Designing a nanobody against a SirA family protein

How can a binder cover a surface that mixes nonpolar side chains with charges of both signs? Burying hydrocarbon releases ordered water, but burying a charge costs energy unless a partner replaces the water it loses. This is the problem posed by a largely helical site on a SirA family protein from Wenzhouxiangella marina.

The target sequence is: MTNAGSLSDSKPVEPTRRLDTSGKLCPVPVVEARSMLAEMRPGEVLDVIATDPLAELDLAVMCERTGHRLLSAVTRDGVVRVRIEVGVDSRAR

The starting binder, a 118-residue nanobody, is: QVQLVESGGGLVQPGGSLRLSCAASGFTFSGSTMNWYRQVPGQGLEWVTSILISGRTYYADSVKGRFTVSRDNPKSTVSLQMNSLKPEDTGVYYCMALDFSGPIKAHWGQGTQVTVSS

Co-folded model of the target and the binder:
């Protein structure tokens, strides 16, 4: 269930990759997200699913330090979905 | 060797105040988000508050307006001022550092007991 449809790249279907960290606690969601983003190309989008209440905060801090861009965070029924765009520069400071 | 040592816990009446402190060593304190968690009897581990590397603060809804987190980077300490305490605030309070200065690592303290007794 990890396949993405690549033939319809003109459609406004957003994430390039998906990472489901449901049931995992801090720091696992942010560690796994950072690792996956490092493998992705600039401009690609990671969709992170988490149930840890700190996930959004940890991901925001990680994005700030790594140069990735936090696009959105939406919480529904205890599940947060965070979308992160891989950044083109690595200004870490 | 990483250490986080909490202090300031104790027994307090409802409506009272306590100030917790967490002394940190062995890691880059200024490159870490500092967090307070609590283990409440009959409930799992609950996030209470965080103070970011930037100094920005966030609070669980259950403690907003009553608790204030602060950090002192030169002294490598984080503090939690707890006011208007309620019996439901009873628990073991843990300091946790999420260290972003290298590979992301979590460092946990041993905890300090807070008891709010009627």
């Amino acid at each position: 269930m990890t396949n993405a449809g690549s033939l319809s790249d003109s459609k406004p279907v957003e994430p390039t990759r998906r990472l489901d960290t449901s049931g995992k606690l801090c720091p696992v969601p942010v560690v796994e997200a950072r690792s996956m983003l490092a493998e992705m190309r600039p401009g690609e989008v990671l969709d992170v699913i988490a149930t840890d209440p700190l996930a959004e905060l940890d991901l925001a801090v990680m994005c700030e330090r790594t140069g990735h861009r936090l696009l959105s965070a939406v919480t529904r029924d205890g599940v947060v979905r965070v979308r992160i765009e891989v950044g083109v520069d690595s200004r870490a400071r | 060797q990483v250490q986080l040592v909490e202090s300031g816990g104790g027994l307090v009446q409802p409506g009272g105040s306590l100030r917790l402190s967490c002394a940190a060593s062995g890691f880059t304190f200024s490159g870490s988000t500092m967090n307070w968690y609590r283990q409440v009897p009959g409930q799992g581990l609950e996030w209470v508050t965080s103070i970011l590397i930037s100094g920005r603060t966030y609070y669980a809804d259950s403690v907003k307006g009553r608790f204030t987190v602060s950090r002192d980077n030169p002294k490598s300490t984080v503090s939690l001022q707890m006011n208007s305490l309620k019996p439901e605030d009873t628990g073991v309070y843990y300091c946790m550092a999420l260290d972003f200065s290298g590979p992301i690592k979590a460092h946990w303290g041993q905890g300090t007991q807070v008891t709010v007794s009627s």

All structures and outcomes here are computed predictions, with no affinity measurements behind them. Residues are numbered sequentially along each chain, without an antibody numbering scheme.

The target's helices contribute the nonpolar V30, V31, L54, L57, V61 and M62, along with the charged R34, D58 and R65. Its loops add C26, P27 and P53. Each candidate carries one change to the binder and is compared with the parent sequence, meaning the best design so far.

1. We begin with S to D at position 101 in CDR3, where the serine only grazes the target's R65. Here is the takeaway: predicted binding deteriorates. The candidate cannot be placed reliably on the target, so the contacts offer no explanation. A nearby arginine is apparently not enough to make an acid useful.

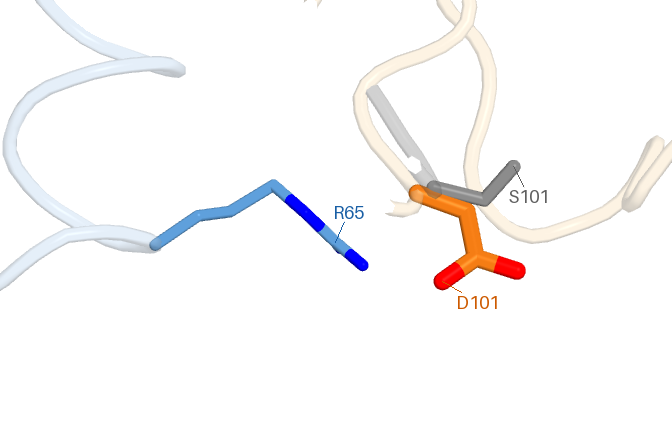
S to D at binder position 101 near the target's R65, with the old side chain gray, the new one orange and target residues blue. Here and below, any dashes link polar atoms that lie close in one sampled model; the description keeps to bonds found in a majority of the models.

2. Next is F to R at position 100 in CDR3. The phenyl ring lies against the target's V61, M62 and R65. Against the target, this change makes for a far worse predicted binder. No dependable complex emerges. Arginine probably gives up nonpolar contact while bringing a positive charge close to that of R65.

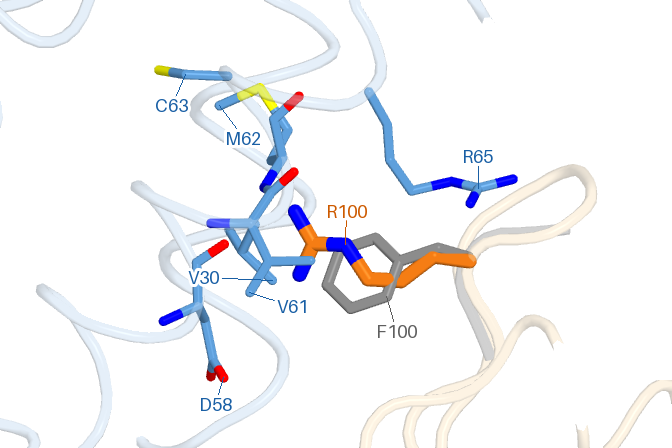
F to R at position 100, laid onto the parent's pose, with target V30, D58, V61, M62, C63 and R65.

3. Consider A to G at position 106 in CDR3, whose methyl group rests on the target's P27. Against the parent sequence, the candidate likely loses on binding, and by a wide margin. Its position on the target is uncertain. Glycine removes the methyl and loosens the backbone, and either effect could be responsible.

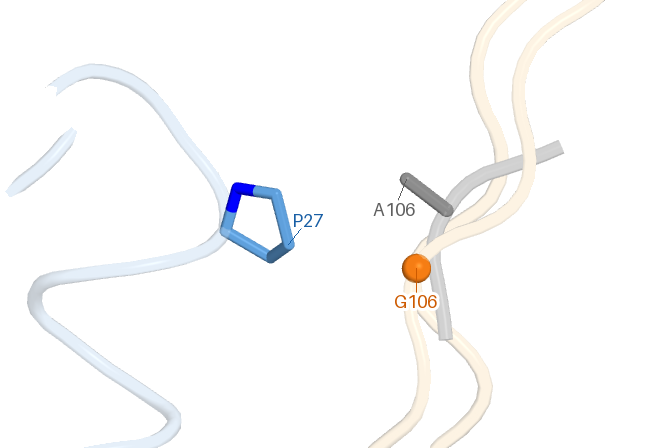
A to G at position 106, with target P27.

4. Now take G to L at position 102 in CDR3, where the backbone forms a hydrogen bond with the target's R34. In the prediction, this candidate seems to bind less strongly than the parent sequence. No trustworthy arrangement is found. A branched hydrocarbon may be a poor neighbor for the charged end of R34.

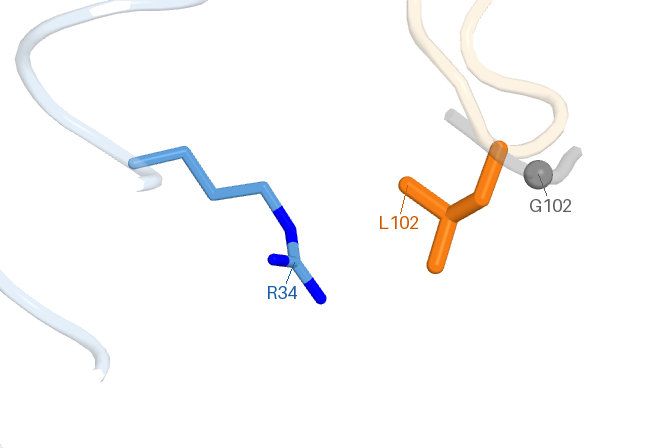
G to L at position 102, with target R34.

5. The change is Y to W at position 58 in CDR2, where tyrosine leans on the target's L57. With tryptophan, computed binding comes out weaker than for the parent sequence. The modelled complex is too uncertain to show why, though the larger ring may not fit the same space.

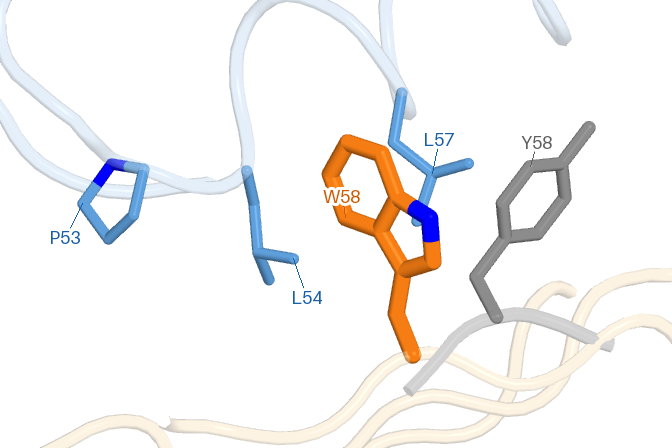
Y to W at position 58, with target P53, L54 and L57.

6. Also in CDR2 is L to E at position 52. The leucine meets the target's V61. The takeaway is that predicted binding deteriorates sharply. The candidate finds no convincing placement. Valine cannot compensate a carboxylate for lost water, so this position probably needs to stay nonpolar.

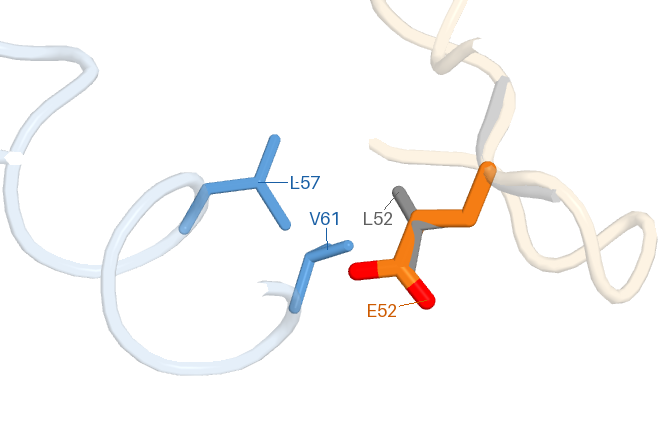
L to E at position 52, laid onto the parent's pose, with target L57 and V61.

7. We turn to I to R at position 104 in CDR3. Isoleucine sits against the target's V30, V31 and R34. This change makes for a much worse binder in the model. No reliable pose results. A long cation plausibly suits neither the valines nor the like charge of R34.

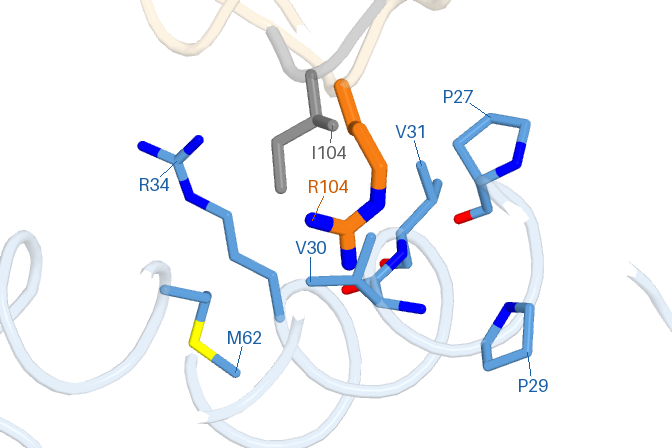
I to R at position 104, laid onto the parent's pose, with target P27, P29, V30, V31, R34 and M62.

8. Take L to A at position 98 in CDR3, where leucine reaches the target's C26, P27 and D58. Against the parent sequence, alanine likely loses heavily on binding. The complex is left poorly defined. A methyl group presumably cannot fill the space that leucine occupies between the target's loop and helix.

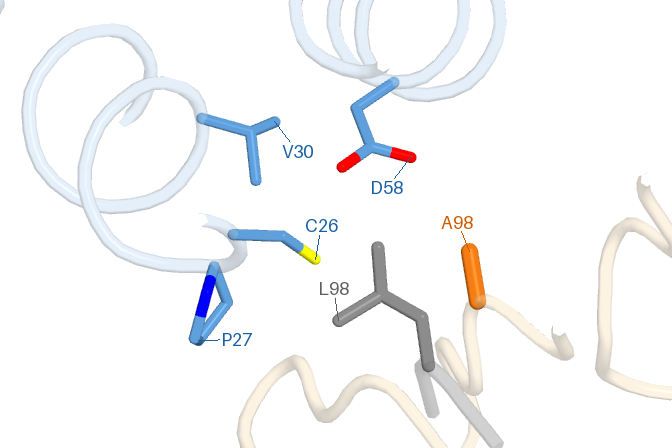
L to A at position 98, with target C26, P27, V30 and D58.

9. In CDR1 we have N to K at position 35. The asparagine makes only glancing contact with the target's L54. It seems from the prediction that this candidate binds far more strongly than the parent sequence. Lysine forms a salt bridge with the target's D58. The likely reason for the gain is that its long chain delivers a positive charge to an acid lying among nonpolar residues. K35 is carried forward.

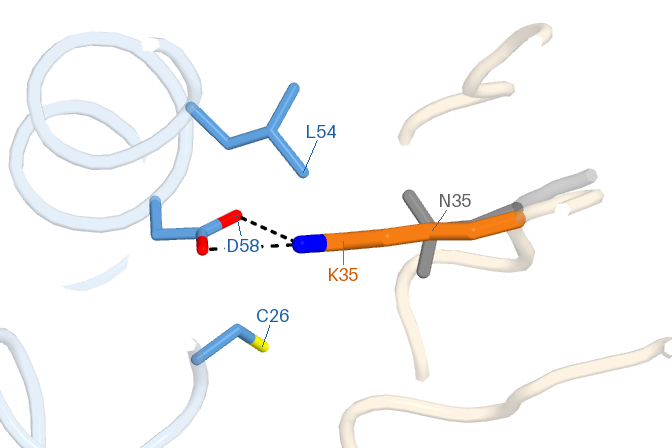
N to K at position 35, with target C26, L54 and D58.

10. Next comes I to V at position 53 in CDR2, where isoleucine lies along the target's R65. With valine, predicted binding comes out much weaker than for the parent sequence. Valine keeps no consistent contact with the target, and the binder's L98 loses touch with C26 and P27. Shortening the side chain by one carbon probably removes the contact with R65 and supplies nothing in return.

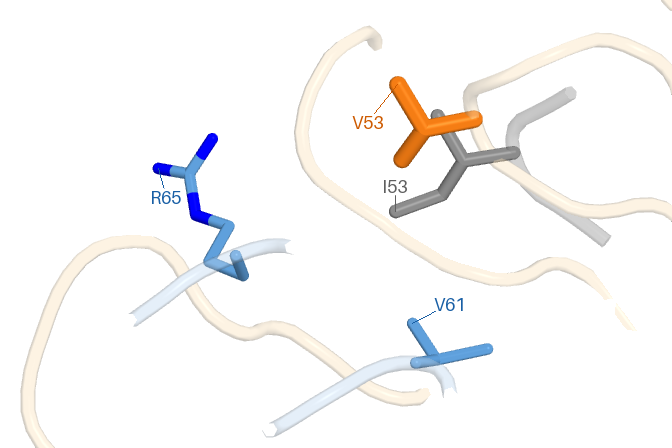
I to V at position 53, with target V61 and R65.

11. At the same site, consider I to P at position 53, again replacing the isoleucine that meets the target's R65. Here the takeaway is that predicted binding improves. Proline settles against the target's V61, and the backbone of the binder's G31 gains a hydrogen bond to R65. The ring may hold CDR2 in a shape that permits both. The binder's L98 loses C26 and P27 just as it does with valine, so that loss cannot explain the opposite outcomes. The parent sequence now carries K35 and P53.

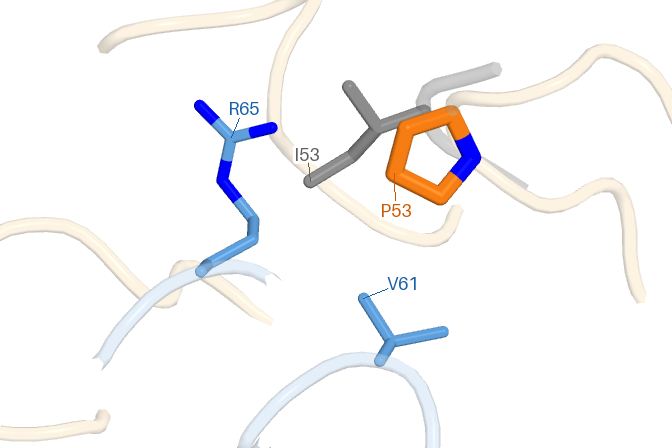
I to P at position 53, with target V61 and R65.

12. Now comes P to F at position 53, where the binder's proline contacts the target's V61. The change makes for a far worse predicted binder. Phenylalanine still touches V61, but the hydrogen bond from the binder's G31 to R65 disappears. Taken together, the variants here suggest that loop shape and precise fit matter more than nonpolar bulk.

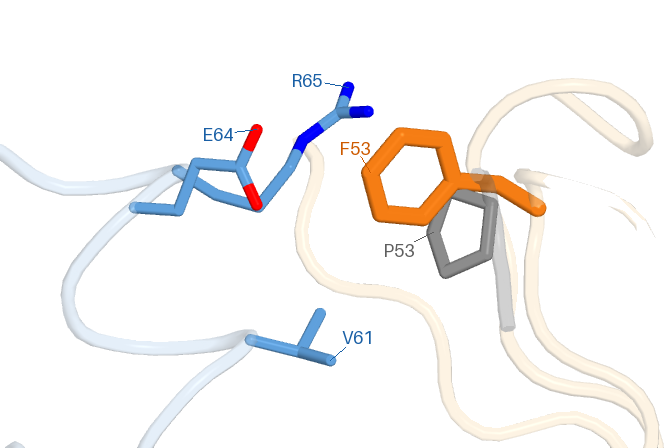
P to F at position 53, with target V61, E64 and R65.

13. We return to CDR3 with I to W at position 104. In the current parent, isoleucine touches the target's V30, V31, R34 and M62. Against the parent sequence, tryptophan likely loses on binding by a large margin. The candidate has no well-defined place on the target. Since arginine also fares badly here, the space probably calls for a compact aliphatic group.

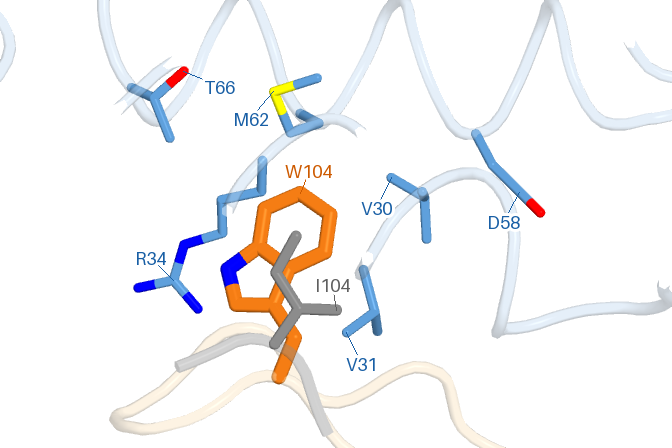
I to W at position 104, with target V30, V31, R34, D58, M62 and T66.

14. Consider G to E at position 102, where glycine now only brushes the target's R34. This candidate seems, by computation, to bind more strongly than the parent sequence. Glutamate forms a salt bridge with R34, although the binder's I104 loses contact with M62. The contrast with leucine, tried on an earlier parent, suggests that the benefit comes from complementary charge and not simply from adding a side chain. E102 joins K35 and P53 in the parent sequence.

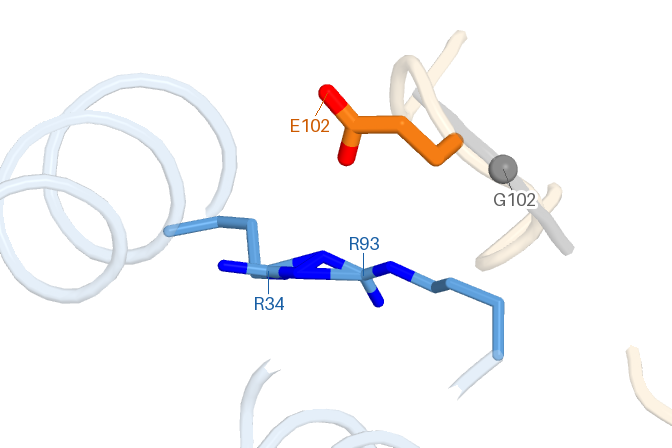
G to E at position 102, with target R34 and R93.

15. The change is L to N at position 98, where leucine now rests against the target's V30 and D58. With asparagine, modelled binding comes out far weaker than for the parent sequence. No credible complex is obtained. Asparagine is branched like leucine but shorter and polar. Read alongside alanine, it suggests a need for both reach and nonpolar character.

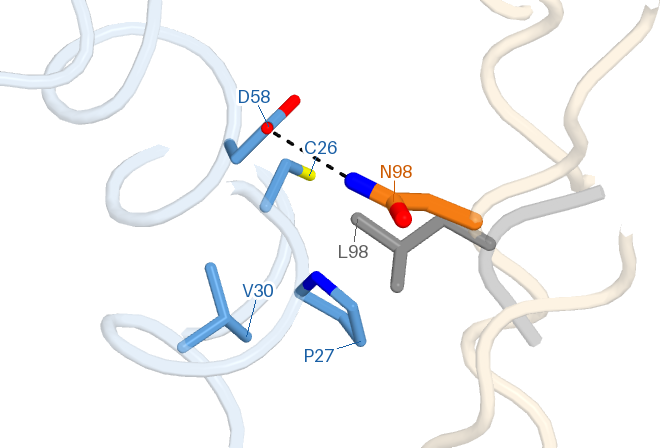
L to N at position 98, with target C26, P27, V30 and D58.

16. Take K to D at position 35. The lysine lies against the target's L54 and pairs with D58. The takeaway for this charge reversal is that predicted binding deteriorates. Aspartate hardly reaches L54 and makes no salt bridge. The binder's F100 gains contact with D58, while its G31 loses the hydrogen bond to R65. Like the original asparagine, aspartate is short and lacks a positive charge, which supports the inference that lysine helps by pairing with D58.

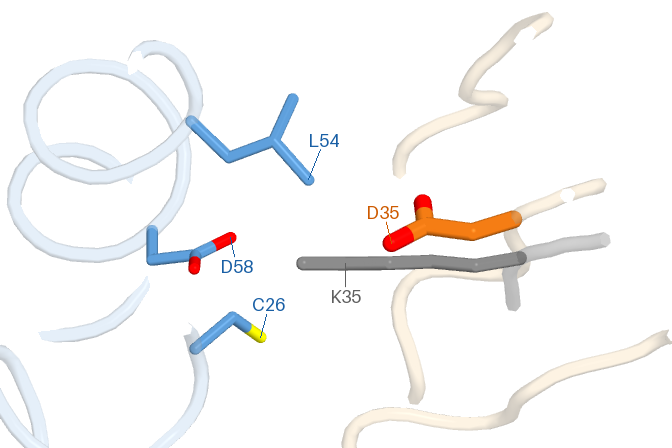
K to D at position 35, with target C26, L54 and D58.

17. In CDR2 we have S to V at position 50, where serine has no persistent contact with the target. Against the target, this change makes for a better predicted binder. Valine meets the target's L54. Elsewhere, the binder's framework residue W47 gains contact with the target's P53, and the binder's M96 with C26. A small hydrocarbon probably fills a gap beside L54 and helps the surrounding surfaces close together. V50 is kept.

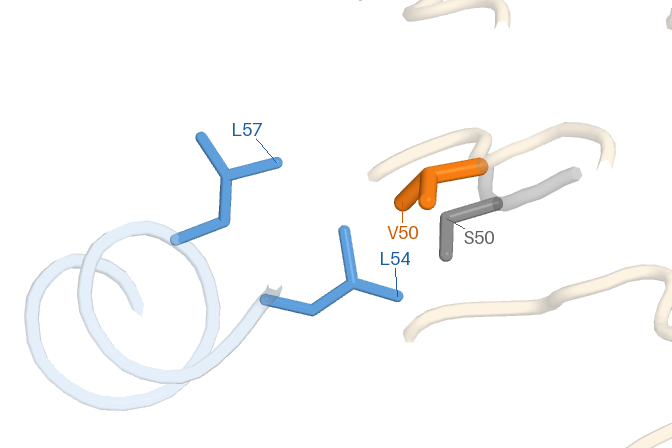
S to V at position 50, with target L54 and L57.

The best design overall is candidate 17, which combines N to K at position 35, S to V at position 50, I to P at position 53 and G to E at position 102. It is predicted to bind far better than the starting nanobody, and its interface is modelled with confidence.

Its sequence is: QVQLVESGGGLVQPGGSLRLSCAASGFTFSGSTMKWYRQVPGQGLEWVTVILPSGRTYYADSVKGRFTVSRDNPKSTVSLQMNSLKPEDTGVYYCMALDFSEPIKAHWGQGTQVTVSS

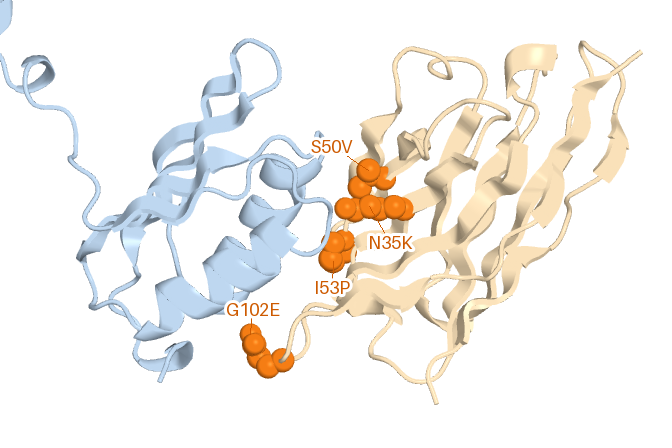
The final complex, with the target pale blue, the binder pale orange and side chains that differ from the start shown as orange spheres.

What does this target want from a binder? The predictions favor a closely fitted nonpolar surface. In CDR3, the binder's L98 covers the target's C26, V30 and D58, F100 covers V61, M62 and R65, and I104 covers V30, V31 and R34. The binder's A106 and M96 meet the target's P27 and C26. In CDR2, L52 and P53 meet the target's V61, and Y58 meets L57. The binder's V50 and W47 both lie against the target's L54.

The predictions also favor charges that reach an opposite partner: lysine at binder position 35 for the target's D58, and glutamate at 102 for R34. Proximity alone seems insufficient, as aspartate at 101 illustrates.

They disfavor charges at binder positions 52, 100 and 104, smaller or polar replacements at 98, glycine at 106, leucine at 102 and tryptophan at 58 or 104. At position 53, proline is preferred to every other residue tried. Overall, the computed results favor keeping the fitted nonpolar residues and giving lightly engaged positions a side chain that complements the nearest target residue.